# Fitting a minibinder to a RelE/ParE family toxin

A binder at this site has to cover greasy side chains while satisfying the charges right beside them. The target, a type II toxin-antitoxin system RelE/ParE family toxin from Methylobacterium, presents helices dotted with leucines and acidic residues, next to a strand whose backbone offers hydrogen bonds. A 68-residue minibinder meets this surface with an N-terminal loop and two helices.

Target sequence: MRLRYTPEAADELERILNGISETSPSGGRRVLARIQAATDRLLDQPRSGPPTDLRPMRRTLARPYLIFYTLTEDEVVVVGIRHGARDPATMPDAPSDAP

Starting binder: QSNNFSLTRSQWRKLFDLAFREAVRTKDPDRSFLRHFVILLRFVNRGMSFEETLREYRERAERAARAQ

Predicted structure:
Amino acid sequence: MRLRYTPEAADELERILNGISETSPSGGRRVLARIQAATDRLLDQPRSGPPTDLRPMRRTLARPYLIFYTLTEDEVVVVGIRHGARDPATMPDAPSDAP
Amino acid sequence: QSNNFSLTRSQWRKLFDLAFREAVRTKDPDRSFLRHFVILLRFVNRGMSFEETLREYRERAERAARAQ
């Protein structure tokens, strides 16, 4: 299993890390470590992230960011990285819709 | 479809290790680590193979060291 970032996702990651690094390099290091840990989990369990409403896209958490990804035959493809607190659609996973 | 952009877990860890090794030589290791990782990410994202990425990164680091 391999990991790839789309050009858009790589640009987003760069912007995130550069932005945090200007005020808190240690914060940027920790965020990158969480993203790396999340992508490592995906390489072990590619289907562990729940589906989104945009099939076949899935998401996983690297607090405070959400990693959006798709799967191919042998790849985890990160297609986007978004800050979870800035998008109402990215609220924490809750069982409130369970009957 | 390009496997040049797709890296294994061990290849990604190698890139992290390279960025870390350069960072520990500086006064601000966290900032330097992030800068070096972004540089490596750009090489991989531009379609360079893993081997080309390692070589280009090393040559760039050596060139900068000689130029100072």

Every structure and every effect on binding described here is predicted by computation, not measured. Each variant is built from, and compared with, the best design so far, called the parent sequence.

## The target's helical face

The first change is L34V, in the binder's second helix, where Leu34 lies against target Leu17, Ser21, Pro25, Gly28 and Leu32. The modelled interaction gets much stronger, and this variant becomes the parent sequence. Val34 reaches only target Leu17, Ser21 and Gly28, while binder Phe16 gains target Ala33 and binder Leu41 gains target Tyr5. Although some contacts elsewhere are lost, the shorter side chain probably lets the helices settle together better.

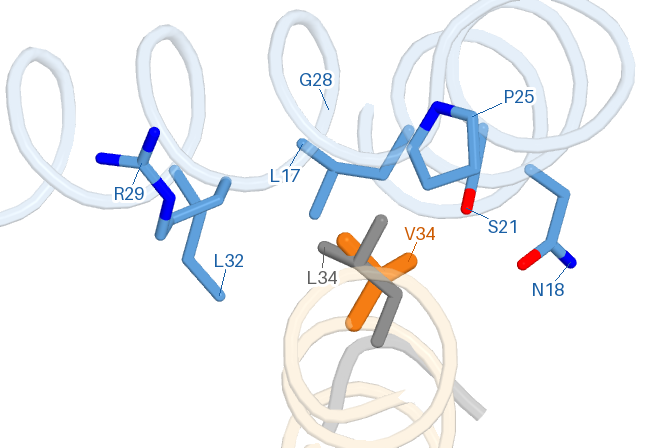
L34V beside target Leu17, Ser21, Gly28 and Leu32, with the old side chain gray, the new one orange and target residues blue. Dashes in these pictures mark polar contacts in a single prediction; the discussion ignores those that don't recur across predictions.

The next variant combines N45R and S49T. Binder Asn45 touches target Ala10, while Ser49, in a binder loop, has no lasting target contact. Together the changes are predicted to diminish binding. Arg45 forms salt bridges with target Asp11 and Glu14, Thr49 stays out of contact, and binder Leu41 loses target Tyr5. Exposed salt bridges may repay little of the cost of immobilizing an arginine, though either change could be responsible.

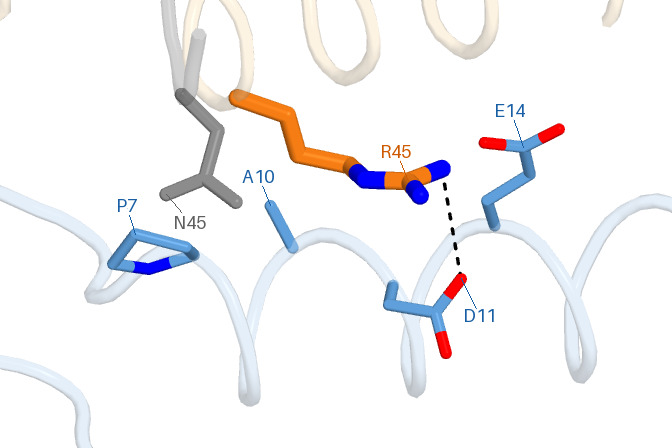
N45R near target Ala10, Asp11 and Glu14, with the old binder laid onto the new pose.

R13K and L41A alter both contacting helices. Binder Arg13 pairs with target Asp40, and binder Leu41 rests on target Tyr5 and Leu13. The modelled interaction gets far weaker. Neither new residue holds a steady contact. Alanine plausibly leaves a hydrophobic gap, but the salt bridge disappears too, so the causes cannot be separated.

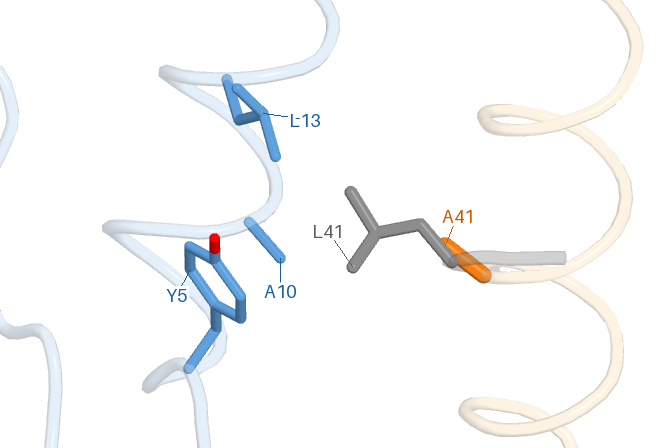
L41A beside target Tyr5, Ala10 and Leu13.

F16Y comes with R42S. Binder Phe16 covers target Leu32, Ala33 and Gln36, and binder Arg42 makes a salt bridge with target Glu14. Predicted binding is about the same, and the parent sequence stays. Tyr16 keeps target Ala33 and Gln36 but not Leu32, and Ser42 only grazes Glu14. Unless the changes offset each other, that salt bridge seems dispensable.

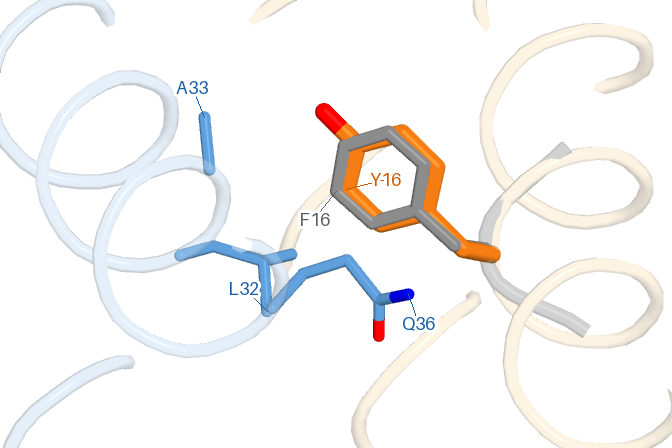
F16Y against target Leu32, Ala33 and Gln36.

## The acidic patches and their neighbours

Another variant pairs R9L with L41A. Arg9, in the binder's first helix, lies along target Leu43 and forms salt bridges with Asp40 and Asp44; binder Leu41 contacts target Tyr5 and Leu13. The pair is predicted to diminish binding sharply. Leu9 still touches target Asp40 and Leu43 but cannot complement the charges, and Ala41 reaches only target Ala10. Both variants containing L41A fare badly, which casts suspicion on it without clearing R9L.

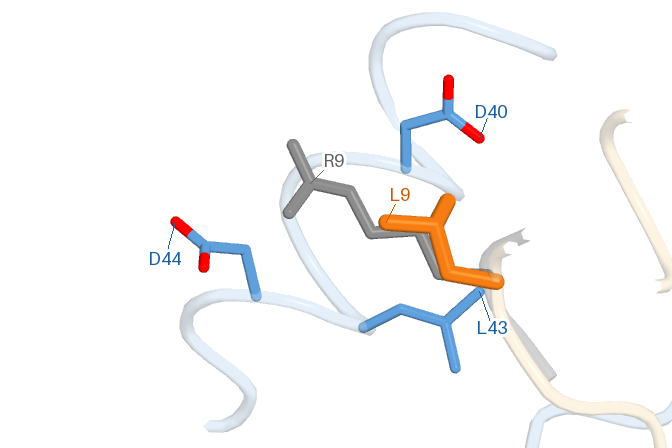
R9L facing target Asp40, Leu43 and Asp44.

R9Y replaces the same salt-bridging arginine, alongside F37M, in the binder's second helix, where Phe37 touches target Leu32. Here the modelled interaction gets much weaker. Tyr9 lies against target Asp40 and Leu43 without salt bridges, and Met37 retains Leu32. Lost charge pairing, the lost ring at 37, or both could account for this.

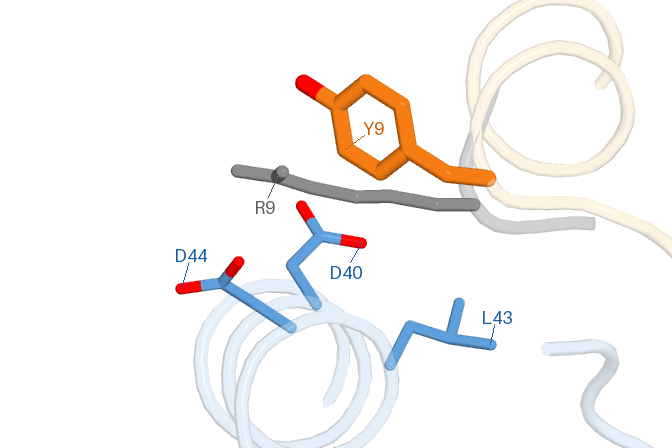
R9Y facing target Asp40, Leu43 and Asp44.

N45I, on its own, replaces the binder asparagine that touches target Ala10. The modelled interaction is essentially unchanged, so the change is not kept. Ile45 contacts target Tyr5 as well as Ala10. The added hydrophobic contact apparently offers no net advantage over a polar amide here.

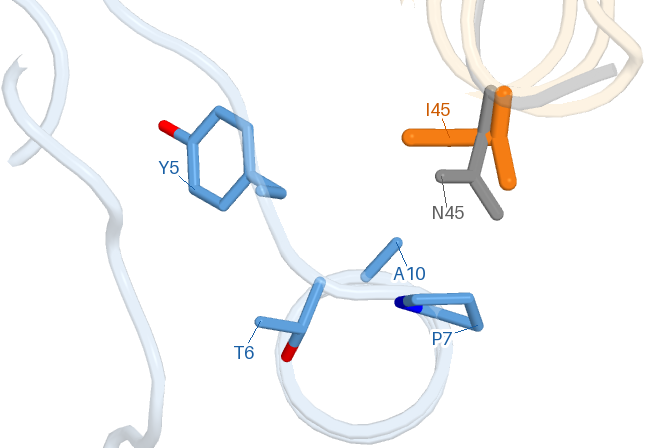
N45I near target Tyr5, Pro7 and Ala10.

## The strand and the Pro25 edge

L7M and D30E probe separate edges of the site. Binder Leu7 makes a backbone-to-backbone hydrogen bond with target Leu3. Binder Asp30 sits against target Pro25 and Ser26 and pairs with Arg29. Predicted binding holds about level, and neither change is adopted. All these contacts persist, as one might expect: methionine offers the same backbone, and glutamate the same charge.

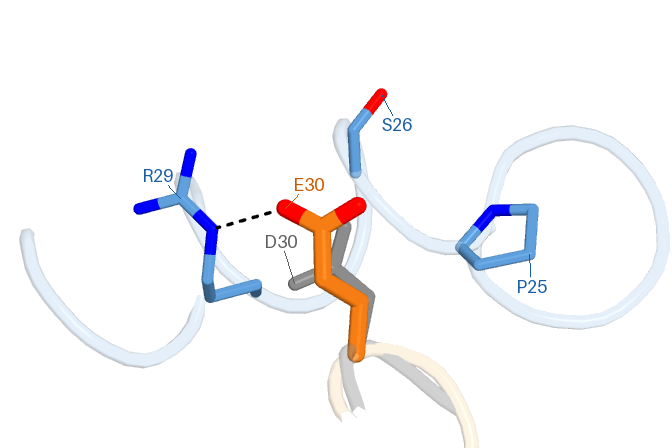
D30E beside target Pro25, Ser26 and Arg29.

F5L lies in the binder's N-terminal loop, where Phe5 only brushes target Leu3 and Arg4. The modelled interaction gets neither appreciably stronger nor weaker, leaving the parent sequence in place. Leu5 is just as peripheral, which suggests that the ring contributes little.

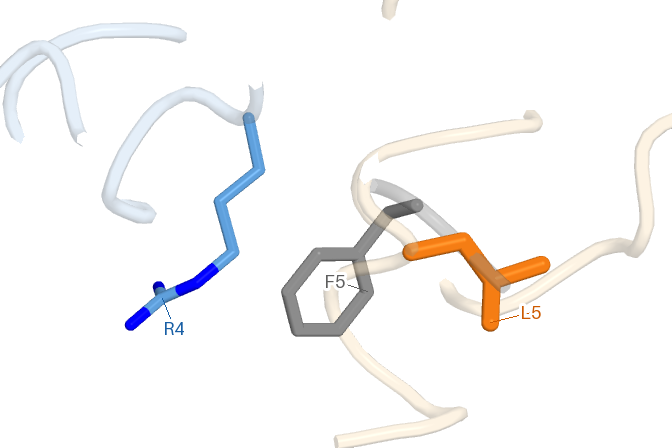
F5L near target Arg4.

D30W puts a large aromatic in place of the binder aspartate that touches target Pro25, Ser26 and Arg29. It is predicted to diminish binding greatly. Trp30 spreads across target Leu17, Ser21, Pro25, Gly28, Arg29 and Leu32, but the salt bridge is gone, and binder Phe16, Arg31 and Phe33 each lose contact with a partner. The ring probably disturbs the fit of its neighbours, so touching more of the target need not help.

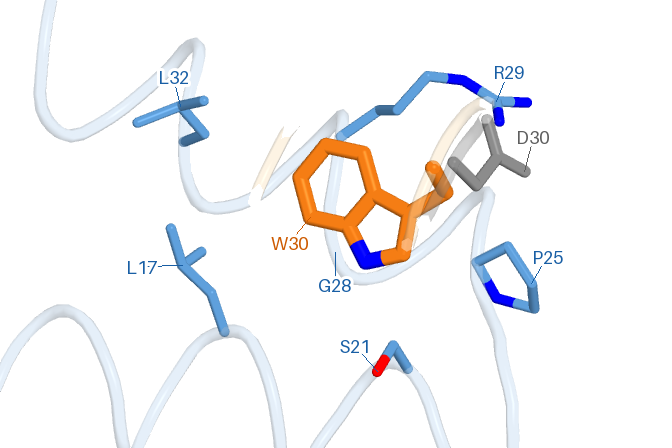
D30W among target Leu17, Ser21, Pro25, Arg29 and Leu32, with the old binder laid onto the new pose.

W12Q and L41E make two hydrophobic binder positions polar. Trp12 lies against target Leu3 and Tyr5 and hydrogen-bonds to the Leu3 backbone, while Leu41 touches target Tyr5 and Leu13. The modelled interaction gets far weaker. The complex has no reliable predicted arrangement, so new contacts cannot be described. Removing the indole and putting a charge against greasy residues could each be costly.

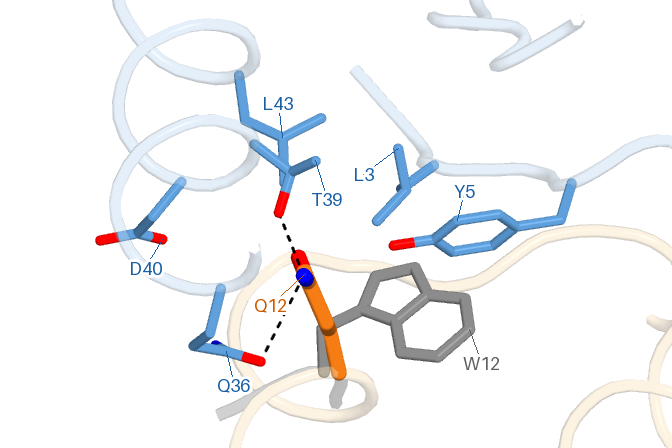
W12Q near target Leu3, Tyr5, Gln36 and Leu43.

## The N-terminal loop and the wider helical bundle

L7M returns, now with R13A. Binder Leu7 bonds to target Leu3 through its backbone, and binder Arg13 pairs with target Asp40. This combination is predicted to boost binding, and it becomes the parent sequence. Met7 keeps the backbone bond, while Ala13 has no steady contact. Binder Leu41 loses target Tyr5, but binder Asn3 now touches target Arg4, binder Val38 reaches target Asn18, and binder Asn45 hydrogen-bonds to the backbone of target Pro7. A small shift in the overall fit may explain the gain. L7M made no evident difference alongside D30E, which hints at R13A, but neither is tested alone.

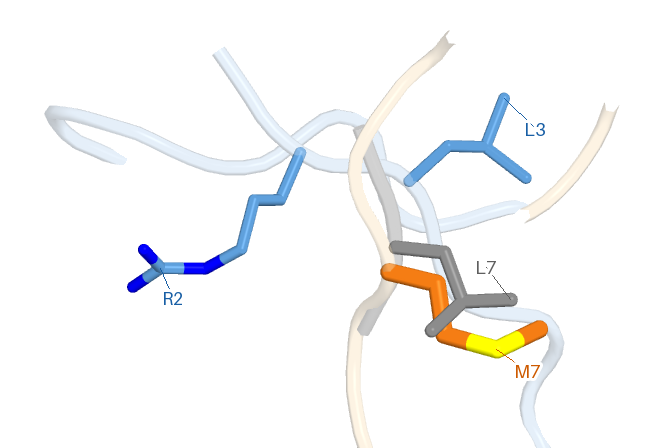
L7M beside target Arg2 and Leu3.

S49T and R63A change a binder loop and the third helix, where neither Ser49 nor Arg63 steadily touches the target. The modelled interaction gets much weaker. The replacements also make no contact, yet the hydrogen bonds from binder Asn3 to target Arg4 and from binder Asn45 to target Pro7 vanish. Direct contacts at the changed positions do not explain this; an effect on the binder's fold is possible.

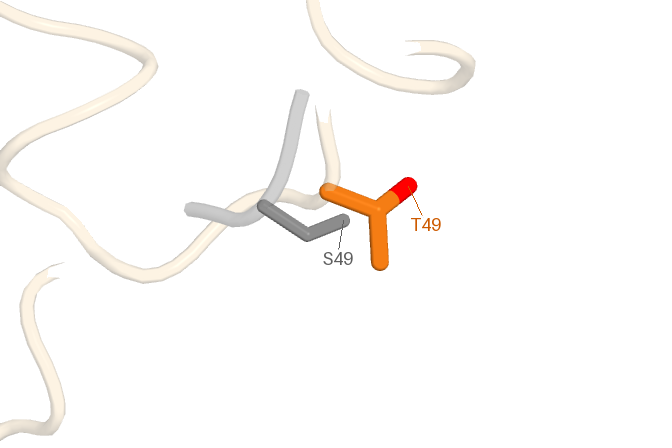
S49T, with no target residue close enough to be drawn.

S6L changes a binder loop serine that nestles among target Arg2, Arg4 and Glu75 and hydrogen-bonds to Arg2 and Glu75. The change is predicted to diminish binding substantially. Leu6 has the same neighbours but forms neither bond, and binder Asn3 and Asn4 lose their hydrogen bonds to the target strand. The hydroxyl probably helps hold the loop against this charged surface.

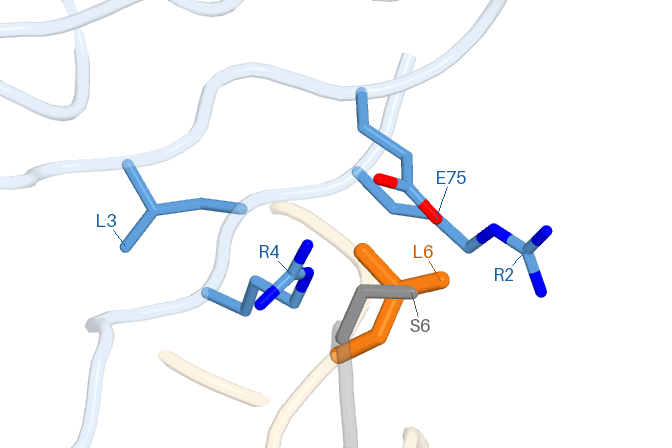
S6L among target Arg2, Arg4 and Glu75.

F16W enlarges the binder ring that covers target Leu32, Ala33 and Gln36. With it, the modelled interaction gets far weaker. Trp16 touches the same residues, but binder Asn3 leaves target Arg4 and binder Ser6 loses its bond to target Arg2. Since tyrosine was tolerated alongside R42S, the bulkier indole may be what displaces the binder.

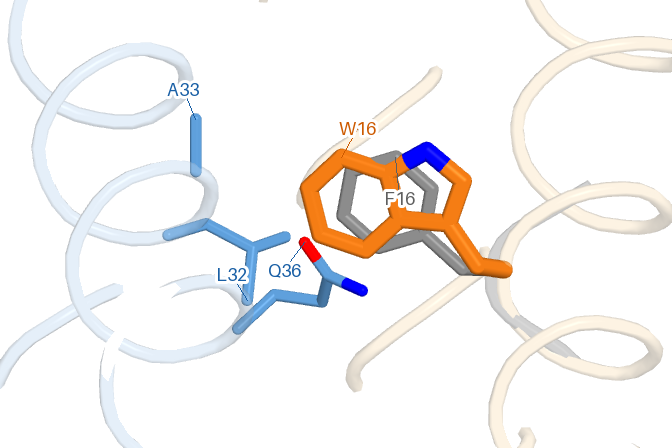
F16W against target Leu32, Ala33 and Gln36.

## Along the binder's second helix

N45R now appears alone. In this parent sequence, binder Asn45 touches target Pro7 and Ala10 and hydrogen-bonds to the Pro7 backbone and Asp11. The change is predicted to diminish binding by a wide margin. Arg45 makes salt bridges with target Asp11 and Glu14, but the Pro7 bond is lost, as are the strand bonds of binder Asn3 and Asn4. With isoleucine tolerated earlier, the trouble may be arginine's length or charge.

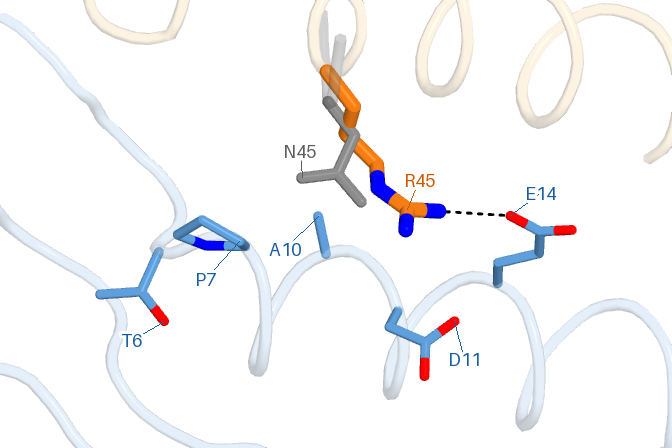
N45R near target Pro7, Ala10, Asp11 and Glu14.

N45R is next joined by F50M. Binder Asn45 again starts out bonded to target Pro7 and Asp11, and Phe50, in the binder's third helix, has no lasting target contact. The modelled interaction gets much weaker. Met50 stays off the target. Arg45 makes its salt bridges and this time keeps the Pro7 bond, so losing that bond cannot be the whole explanation. Binder Asn3 and Asn4 again lose their strand bonds.

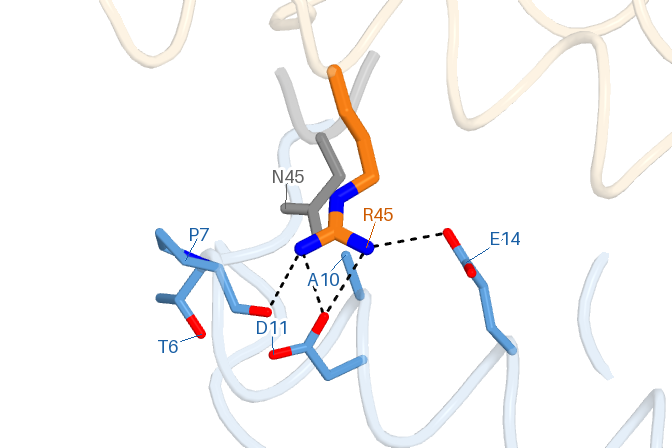
N45R, in the variant with F50M, near target Pro7, Asp11 and Glu14.

F37M, by itself, replaces the binder ring that touches target Leu32. It is predicted to diminish binding severely. Met37 still meets Leu32, but binder Asn3 and Asn4 lose their strand bonds. A rigid ring may support the fit better than a flexible chain. This also means that the earlier loss with R9Y and F37M cannot be pinned on R9Y.

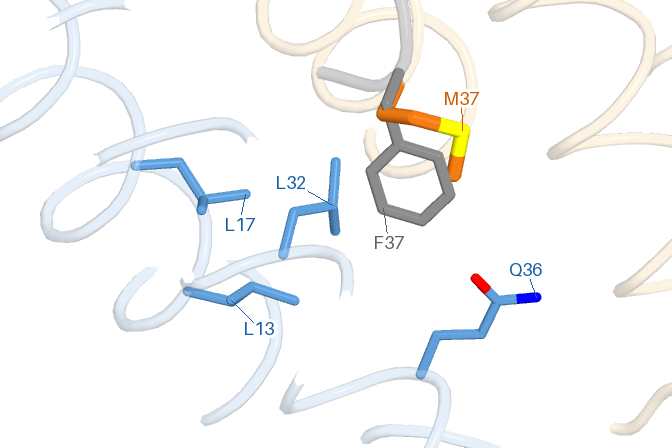
F37M near target Leu13, Leu17 and Leu32.

S32D and S49T replace binder serines in the second helix and the following loop, neither in steady contact with the target. The modelled interaction gets far weaker. Asp32 and Thr49 add no contacts, while binder Asn3, Val38 and Asn45 each lose one, and the cause is unclear. Every variant containing S49T fares worse, but none isolates it.

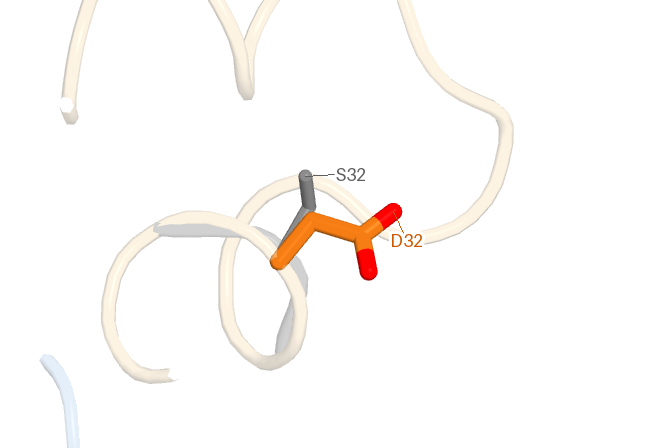
S32D, with no target residue close enough to be drawn.

## What this target wants from a binder

The best design carries L34V, L7M and R13A. Its modelled interaction is much stronger than that of the starting binder, and its interface is predicted with confidence.

Final binder: QSNNFSMTRSQWAKLFDLAFREAVRTKDPDRSFVRHFVILLRFVNRGMSFEETLREYRERAERAARAQ

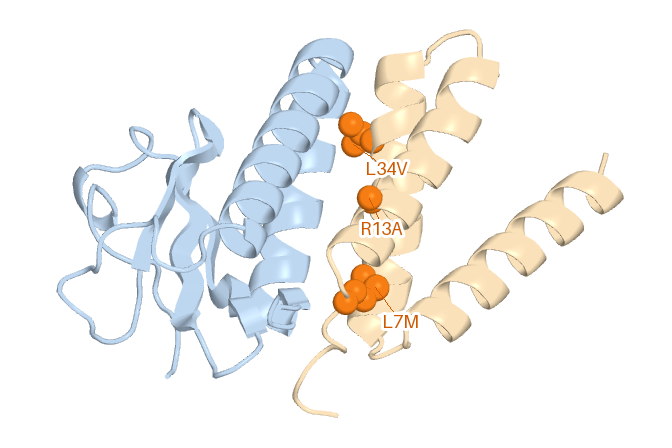
The whole final complex, with the target pale blue, the binder pale orange and the side chains that differ from the start as orange spheres.

The predictions favor a hydrophobic centre with carefully sized side chains: compact valine at binder position 34, against target Leu17, Ser21 and Gly28, and phenylalanine at 16 and 37, against target Leu32. Tyrosine appears acceptable at 16. Binder Trp12, on target Leu3 and Tyr5, and binder Leu41, on target Ala10 and Leu13, look worth keeping, although they were only changed in pairs.

Around that centre, the predictions favor the hydroxyl of binder Ser6 for target Arg2 and Glu75, a backbone bond from position 7 to target Leu3, an acidic residue at 30 for target Arg29, and asparagine at 45 for target Pro7 and Asp11. Binder Arg9 suits target Asp40 and Asp44, though its role is never isolated, whereas the salt bridges from binder positions 13 and 42 seem expendable.

The predictions argue against tryptophan at binder position 16 or 30, leucine at 6, methionine at 37 and arginine at 45, and they advise caution even at positions that never touch the target. On this surface, they favor side chains that let the loop and both helices fit at once over those that merely add contacts.